# Shaping a minibinder against Enterococcus flavodoxin

The target, flavodoxin from Enterococcus: MPLNDTQYGRGAASDGADTNEEEATRILTADSKSIIIYFSRSGNTENLARMIHNENQADVLELAVENPYPADYEEAVERANEERENQDYPEISTEIPDFGQYDRIYLGYQTWSMTLSHPITSFLMDHGEEFNGKTIYPFSTNAGYGEGDTLERIGELAPGATIAESFEIQDEDLLANQDQVIAWVADSES

The starting 64-residue minibinder: DEEEKEEIVEELRKILKSMGTGFKNVSDETLERMYDAIASDDINIDDYTEEDFEELLRAFFHVQ

Predicted starting complex, target first:
Amino acid sequence: MPLNDTQYGRGAASDGADTNEEEATRILTADSKSIIIYFSRSGNTENLARMIHNENQADVLELAVENPYPADYEEAVERANEERENQDYPEISTEIPDFGQYDRIYLGYQTWSMTLSHPITSFLMDHGEEFNGKTIYPFSTNAGYGEGDTLERIGELAPGATIAESFEIQDEDLLANQDQVIAWVADSES
Amino acid sequence: DEEEKEEIVEELRKILKSMGTGFKNVSDETLERMYDAIASDDINIDDYTEEDFEELLRAFFHVQ
């Protein structure tokens, strides 16, 4: 899958998938033991998911939300703040497959306010029990303040899963540091 | 450090209220989590100005 130039920092544009203007990625095969499940707003997490897919050929499921986020950055921030403060997370519109085929779940998100981005929070609230007995490989992009409480939240929302070593990186560092992603995927597949 | 945490959270709230519309309804619990994350990452805030804290708040609430 090709990697795209992306915007980063405050005011970064939507890549169109979070606004439902572009089709969400869906690559499901009969024999893969690994799946990449992710949400992306600015395309940075999508590039990271594509790097993982290019290395291990895992299946890919990009999540979409029923009520799309506004394209305007400040309106998206305002909605995200309201969602977090009210604990009212967005409904997922993506058709969820049977996860029984997979042993490894690469789970991709952003840190929003040092916690899980809200589409992934909602997804795990609805489907986290479907990962019982599986290994989750968390991967995330952030604005420079690290992972926050994201691993704790994943463990709470998918309590039957094993949480493996995570990969996290700042948006602007991702394209220059693809070798770190490749190394992490190689370790996770061994 | 509980007294220091309360003081920093109060200062963050004052700055947050000046930052505009998207930041109106942020709870003390959220600001406490922000403080805890700063402490966990060993970020030295002793020399932070109000502008440094505003930048930190804007980065914290960034939607990627």
């Amino acid at each position: 899958m090709p990697l795209n130039d992306t915007q980063y920092g405050r005011g970064a544009a939507s890549d169109g998938a979070d606004t439902n203007e572009e089709e969400a990625t869906r690559i499901l095969t009969a024999d893969s033991k690994s799946i990449i499940i992710y949400f992306s707003r600015s395309g940075n997490t999508e590039n990271l998911a594509r790097m993982i897919h290019n290395e291990n050929q895992a299946d890919v499921l990009e999540l979409a939300v029923e009520n799309p986020y506004p394209a305007d950055y400040e309106e998206a921030v305002e909605r995200a703040n309201e969602e977090r403060e009210n604990q009212d997370y967005p409904e997922i519109s993506t058709e969820i497959p049977d996860f029984g085929q997979y042993d490894r779940i690469y789970l991709g998100y952003q840190t929003w306010s040092m916690t899980l981005s809200h589409p992934i929070t909602s997804f795990l609230m609805d489907h986290g029990e479907e990962f019982n007995g599986k290994t989750i490989y968390p991967f995330s992009t952030n604005a420079g303040y690290g992972e926050g409480d994201t691993l704790e939240r994943i463990g709470e929302l998918a309590p039957g899963a094993t949480i493996a070593e995570s990969f996290e990186i700042q948006d602007e560092d991702l394209l220059a540091n693809q070798d770190q992603v490749i190394a992490w995927v190689a370790d996770s597949e061994s | 450090d509980e007294e220091e945490k309360e003081e920093i959270v109060e200062e963050l709230r004052k700055i947050l209220k000046s930052m505009g519309t998207g930041f109106k309804n942020v709870s003390d619990e959220t600001l406490e989590r922000m403080y805890d994350a700063i402490a966990s990452d060993d970020i030295n805030i002793d020399d932070y100005t109000e502008e440094d804290f505003e930048e930190l708040l804007r980065a914290f609430f960034h939607v990627q």

The target's site combines a helical face, carrying V77, N81, R84 and E85, with loops carrying R10, W112, S113, M114 and Y145. The binder meets it with its second and third helices, the loop before the second, and its tail.

All structures here are computed, and every verdict on binding comes from a prediction about the interface, not a measurement. Each round starts from the best design so far and is compared with it, and replacements carry forward only where stated.

## Round 1

What happens with F23Q and V63Y?

Predicted affinity decreases sharply. Both original loop residues rest against target V77, and V63 also meets target W112. The variant cannot be placed reliably. Polar glutamine may weaken a hydrophobic contact, or bulky tyrosine may crowd the tail.

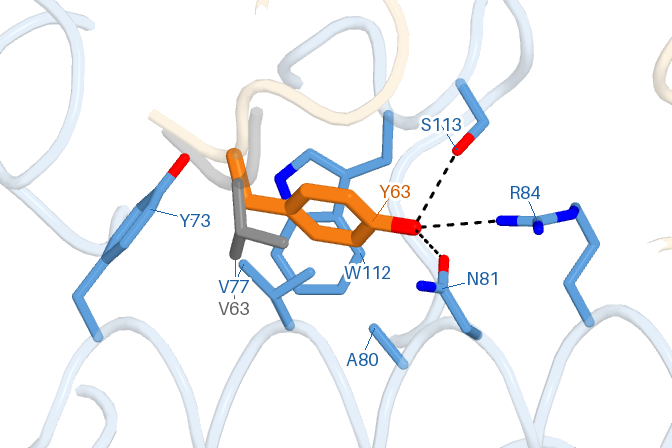
V63Y near target V77 and W112, with the old side chain gray, the new one orange and target residues blue. Here and below, any dashes link polar atoms that lie close in one sampled model; the text goes by what most predictions agree on, which may be fewer bonds.

## Round 2

How do N25Y, T30W, R33D and A59V fare?

They come out far behind in the prediction. No dependable binding arrangement emerges. One possible cost lies in the second helix, where tryptophan removes the T30 hydroxyl that hydrogen-bonds to target E85.

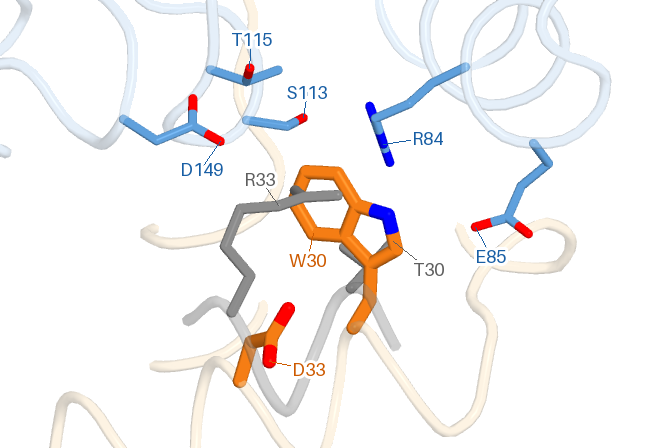
T30W and R33D beside target R84 and E85.

## Round 3

What follows from N25R, E55K, R58Q and A59R?

The design ranks much lower, and its placement is uncertain. In the third helix, binder E55 forms a salt bridge with target R10, so lysine plausibly turns attraction into repulsion, although any of the replacements could contribute.

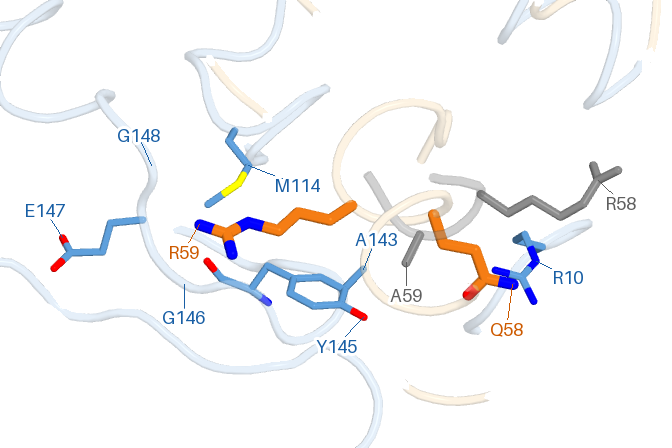
A59R and R58Q, laid onto the earlier design's pose, near target R10 and Y145.

## Round 4

What do T30S and F60M do?

Predicted affinity decreases. Binder F60, in the third helix, lies against target S113 and M114, while T30 bonds to target E85. The new contacts are unresolved, but flexible methionine may be a poor substitute for a flat ring.

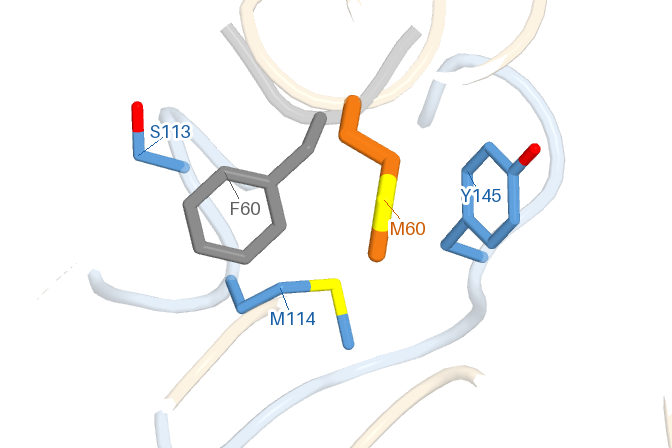
F60M beside target S113, M114 and Y145.

## Round 5

How about T30A and F60Y?

This pair ranks lower, with no trustworthy fit to inspect. Alanine cannot make threonine's side-chain hydrogen bond to target E85, and tyrosine adds a hydroxyl to the ring that meets target M114. Either could matter.

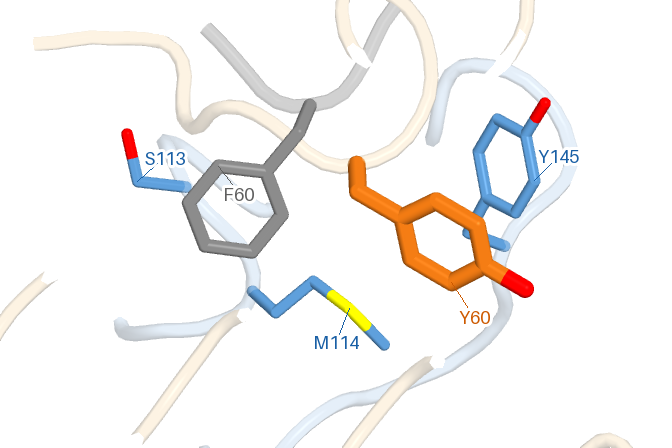
F60Y, laid onto the earlier design's pose, near target S113 and M114.

## Round 6

Where do V26A, R33F, L56I and F60I leave the design?

It falls far behind in the prediction. Binder L56 originally touches target Y145, and F60 target M114. Isoleucine branches close to the backbone and may suit these helical positions poorly, but the modelled complex is too uncertain to tell.

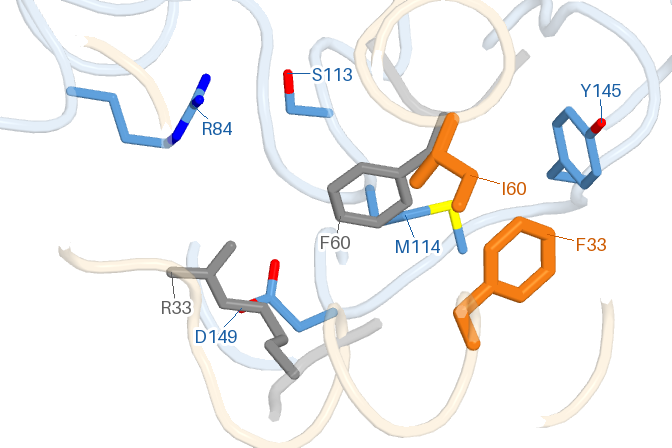
F60I and R33F near target R84, S113 and M114.

## Round 7

What is the effect of E55I and F61M?

Predicted affinity decreases greatly. The third helix gives up both the acid that pairs with target R10 and the ring that leans on target R84. Either loss could explain why no convincing placement emerges.

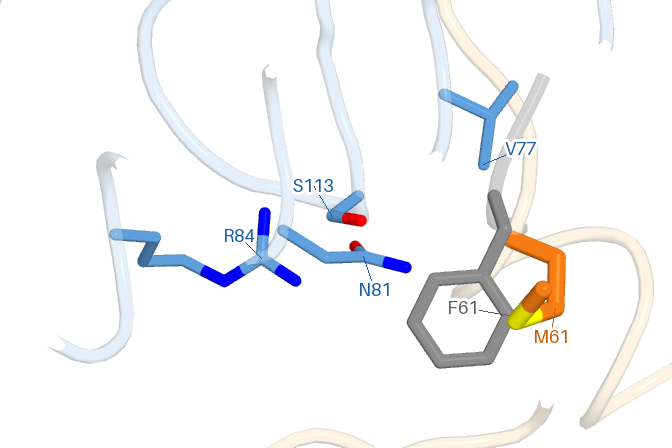
F61M near target V77, N81 and R84.

## Round 8

How does the design respond to L56F and Q64M?

It comes out behind in the prediction. Binder L56 originally meets target Y145, and the terminal Q64 meets target D171. Nonpolar methionine may suit that acid poorly, though the new contacts cannot be established.

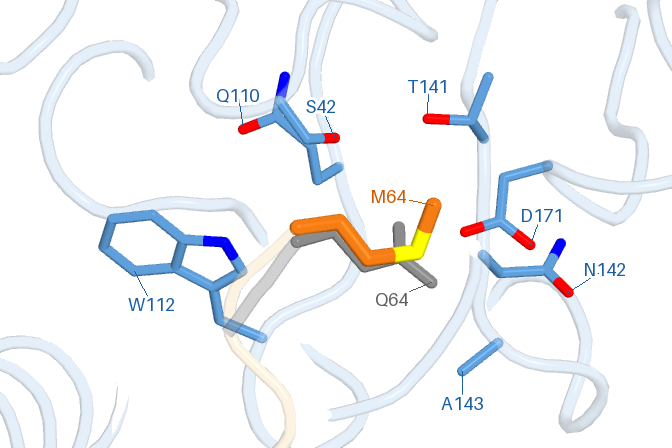
Q64M near target W112 and D171.

## Round 9

What comes of A59K and Q64N?

Predicted affinity increases, and both replacements carry forward. In the third helix, K59 keeps alanine's contact with target Y145 and also reaches G144.

Binder Q64 touches target D171 and bonds through its backbone to W112. The shorter N64 hydrogen-bonds to target D171 and the T141 backbone, and lies against Q110. Its amide may be better positioned for these polar partners, although neither replacement is tested alone.

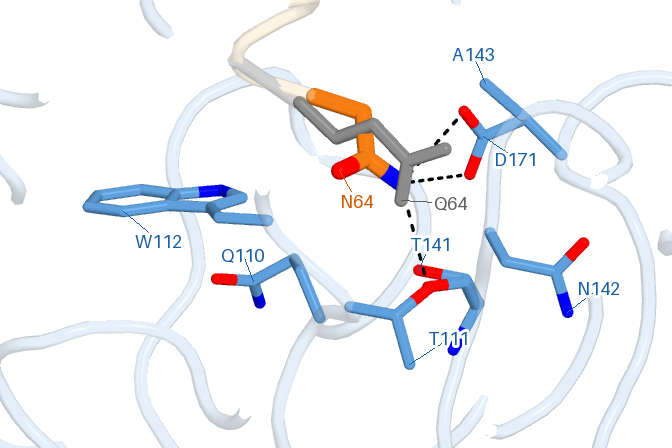
Q64N among target Q110, T141 and D171.

## Round 10

How do T21K, F23Y, R33E and D41R fare?

They come out ahead in the prediction, and all are kept. In the second helix, R33 sits near the similarly charged target R84 and bonds to the target's S113 backbone, whereas E33 forms a salt bridge with R84. Binder D41 has no lasting contact, but its arginine replacement lies against target Y145 and hydrogen-bonds to its backbone.

In the binder's loop, position 21 still only grazes target E78, and Y23 preserves the contact with target V77. The helix replacements therefore seem the likelier contributors, though neither is isolated.

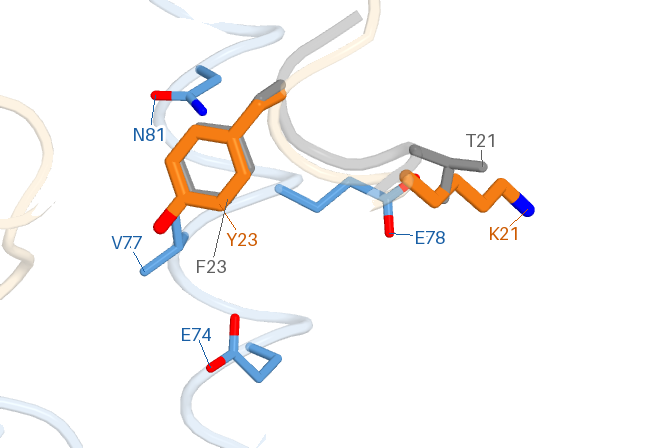
F23Y and T21K near target V77 and E78.

## Round 11

What does F60Y do alone?

The design ranks far lower. Binder F60 nestles against target S113, M114 and Y145. Tyrosine keeps the M114 packing and a hydrogen bond to S113, but loses the other packing and the backbone-to-backbone bond. Binder R41 also parts from target Y145. The site appears to lack room for the extra hydroxyl.

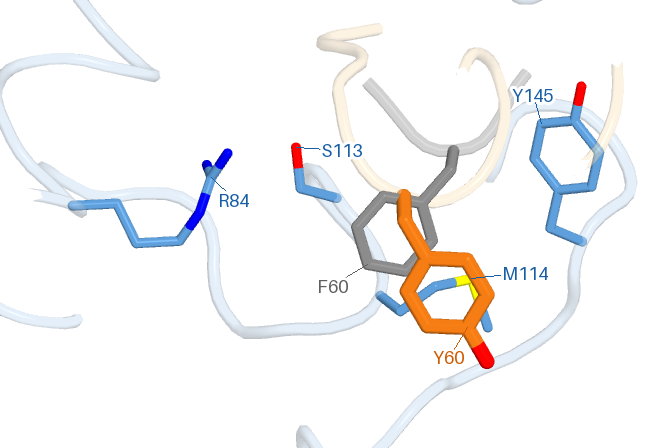
F60Y beside target S113, M114 and Y145.

## Round 12

What happens with K59E and N64D?

Predicted affinity decreases. Binder E59 retains target Y145 but loses G144. Binder D64 leaves target D171, perhaps because the acids repel, and bonds to target R41, T111, W112 and A143. These bonds apparently do not offset the losses, which include binder A37's contact with target M114.

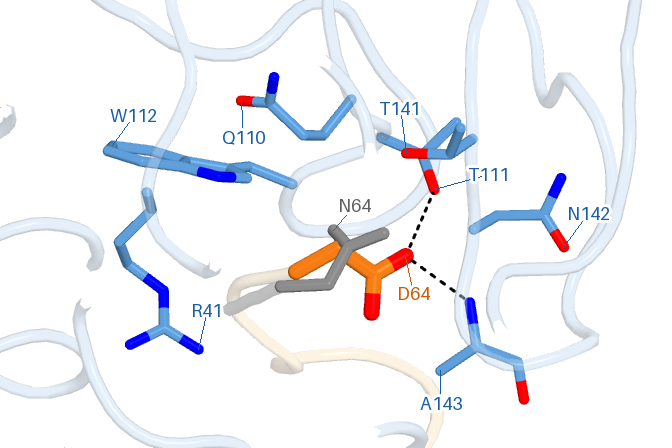
N64D near target R41, T111, W112 and A143.

## Round 13

Where do E55W, F60H, F61A and V63I lead?

The variant comes out far behind in the prediction, and the binder shifts on the target. Position 55 trades its salt bridge with target R10 for contact with E85, while H60 only brushes target Y145. Binder A61 takes over F60's packing partners, and I63 lies along the target helix. The shift makes individual effects hard to separate.

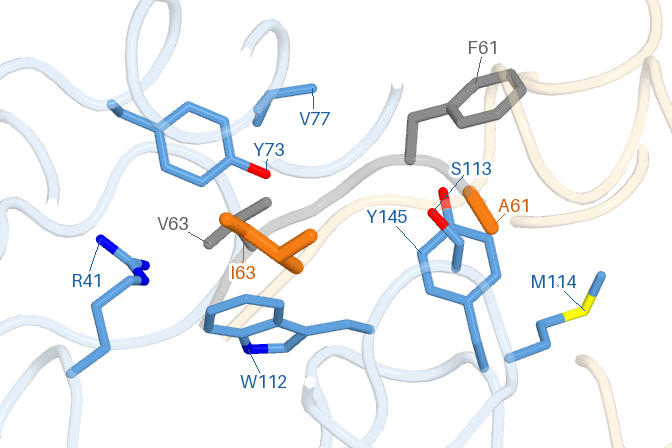
V63I and F61A near target V77, W112 and M114.

## Round 14

What is the effect of A37P?

Predicted affinity decreases steeply. Both alanine and proline touch target M114, so the contacts do not explain the result. Proline lacks a backbone amide hydrogen and may disturb the binder's second helix.

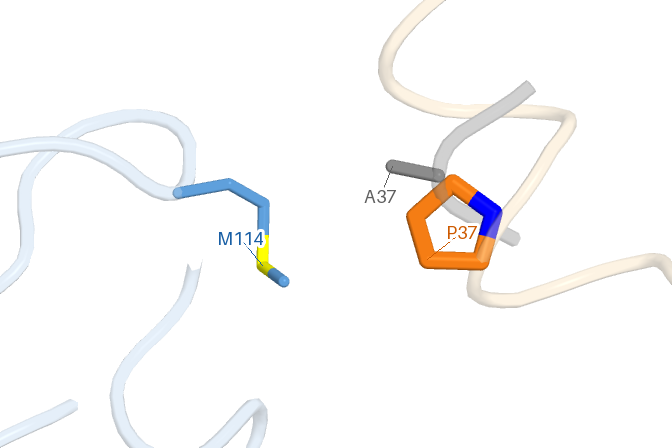
A37P beside target M114.

## Round 15

How does V63D fare?

It ranks much lower, and the binder has no reliable placement. Valine in the tail sits against target V77 and W112. Putting a charged carboxylate against those nonpolar surfaces probably carries a heavy cost in lost hydration.

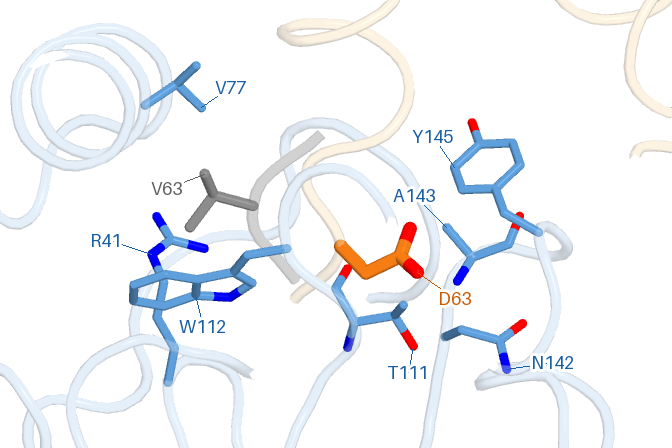
V63D near target R41, V77 and W112.

## Round 16

What follows from N25S?

The design ranks higher, and S25 is kept. In the binder's loop, N25 hydrogen-bonds to target E82, whereas the smaller serine only skims target N81, E82 and E85. The contacts do not account for the gain, though serine might suit the loop's shape.

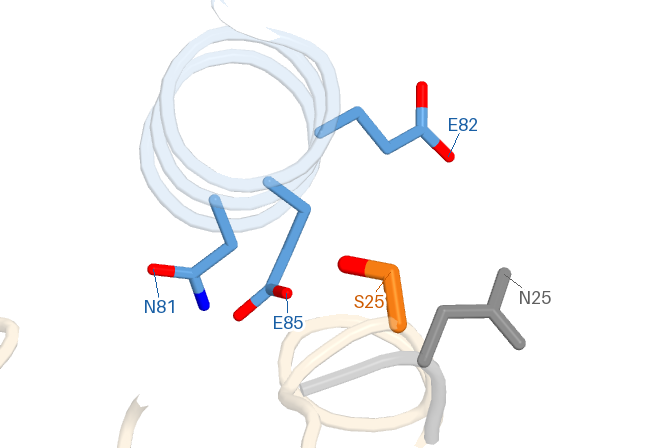
N25S near target N81, E82 and E85.

## Round 17

What do G22P and D52Q do?

They put the design far behind in the prediction. Binder P22 keeps glycine's backbone bond to target N81 and adds packing against V77 and E78, but binder Y23, V26 and A37 lose their packing. Position 52, in the third helix, has no lasting target contact either way, suggesting that rigid proline distorts the loop.

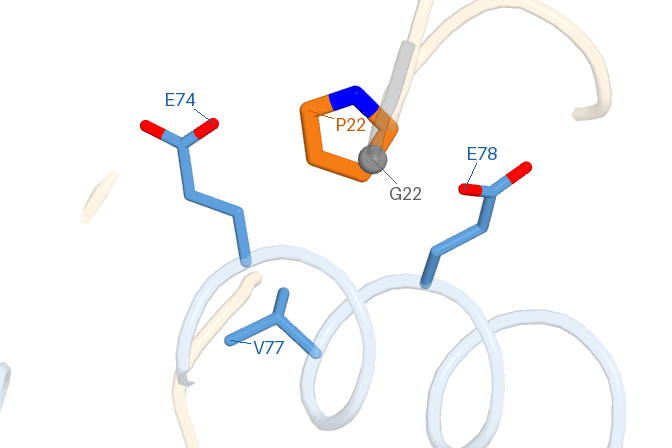
G22P near target E74, V77 and E78.

## What does this target want from a binder?

The best design overall carries T21K, F23Y, N25S, R33E, D41R, A59K and Q64N: DEEEKEEIVEELRKILKSMGKGYKSVSDETLEEMYDAIASRDINIDDYTEEDFEELLRKFFHVN

It ranks far higher than the start, and its interface is predicted with confidence.

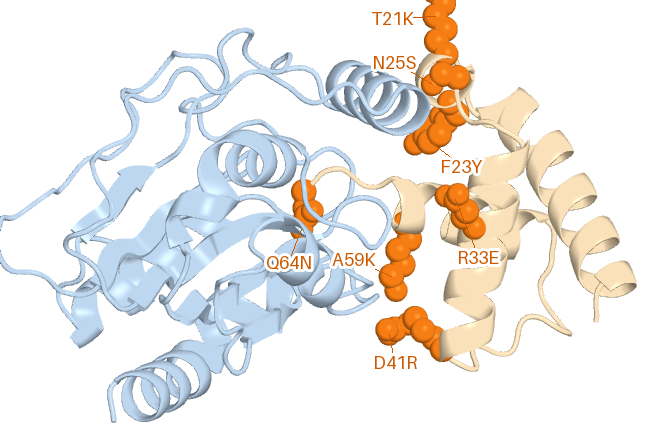
The whole final complex, with the target pale blue, the binder pale orange and side chains that differ from the start as orange spheres.

The predictions favor phenylalanine at binder position 60, against target S113, M114 and Y145, and a compact nonpolar valine at 63, against target V77 and W112. Single replacements support both, as well as serine at 25.

Evidence from combined replacements is less direct. It favors asparagine at 64 for target T141 and D171, long basic side chains at 41 and 59 around target Y145, an aromatic ring at 23 on target V77, threonine at 30 for target E85, and an acid at 55 for target R10. Glutamate at 33 avoids a like charge near target R84, although its salt bridge is not among the final design's contacts.

The predictions argue against tyrosine at 60, aspartate at 63 and proline at 37. Less certainly, they also disfavor proline at 22 and acids at 59 and 64 together.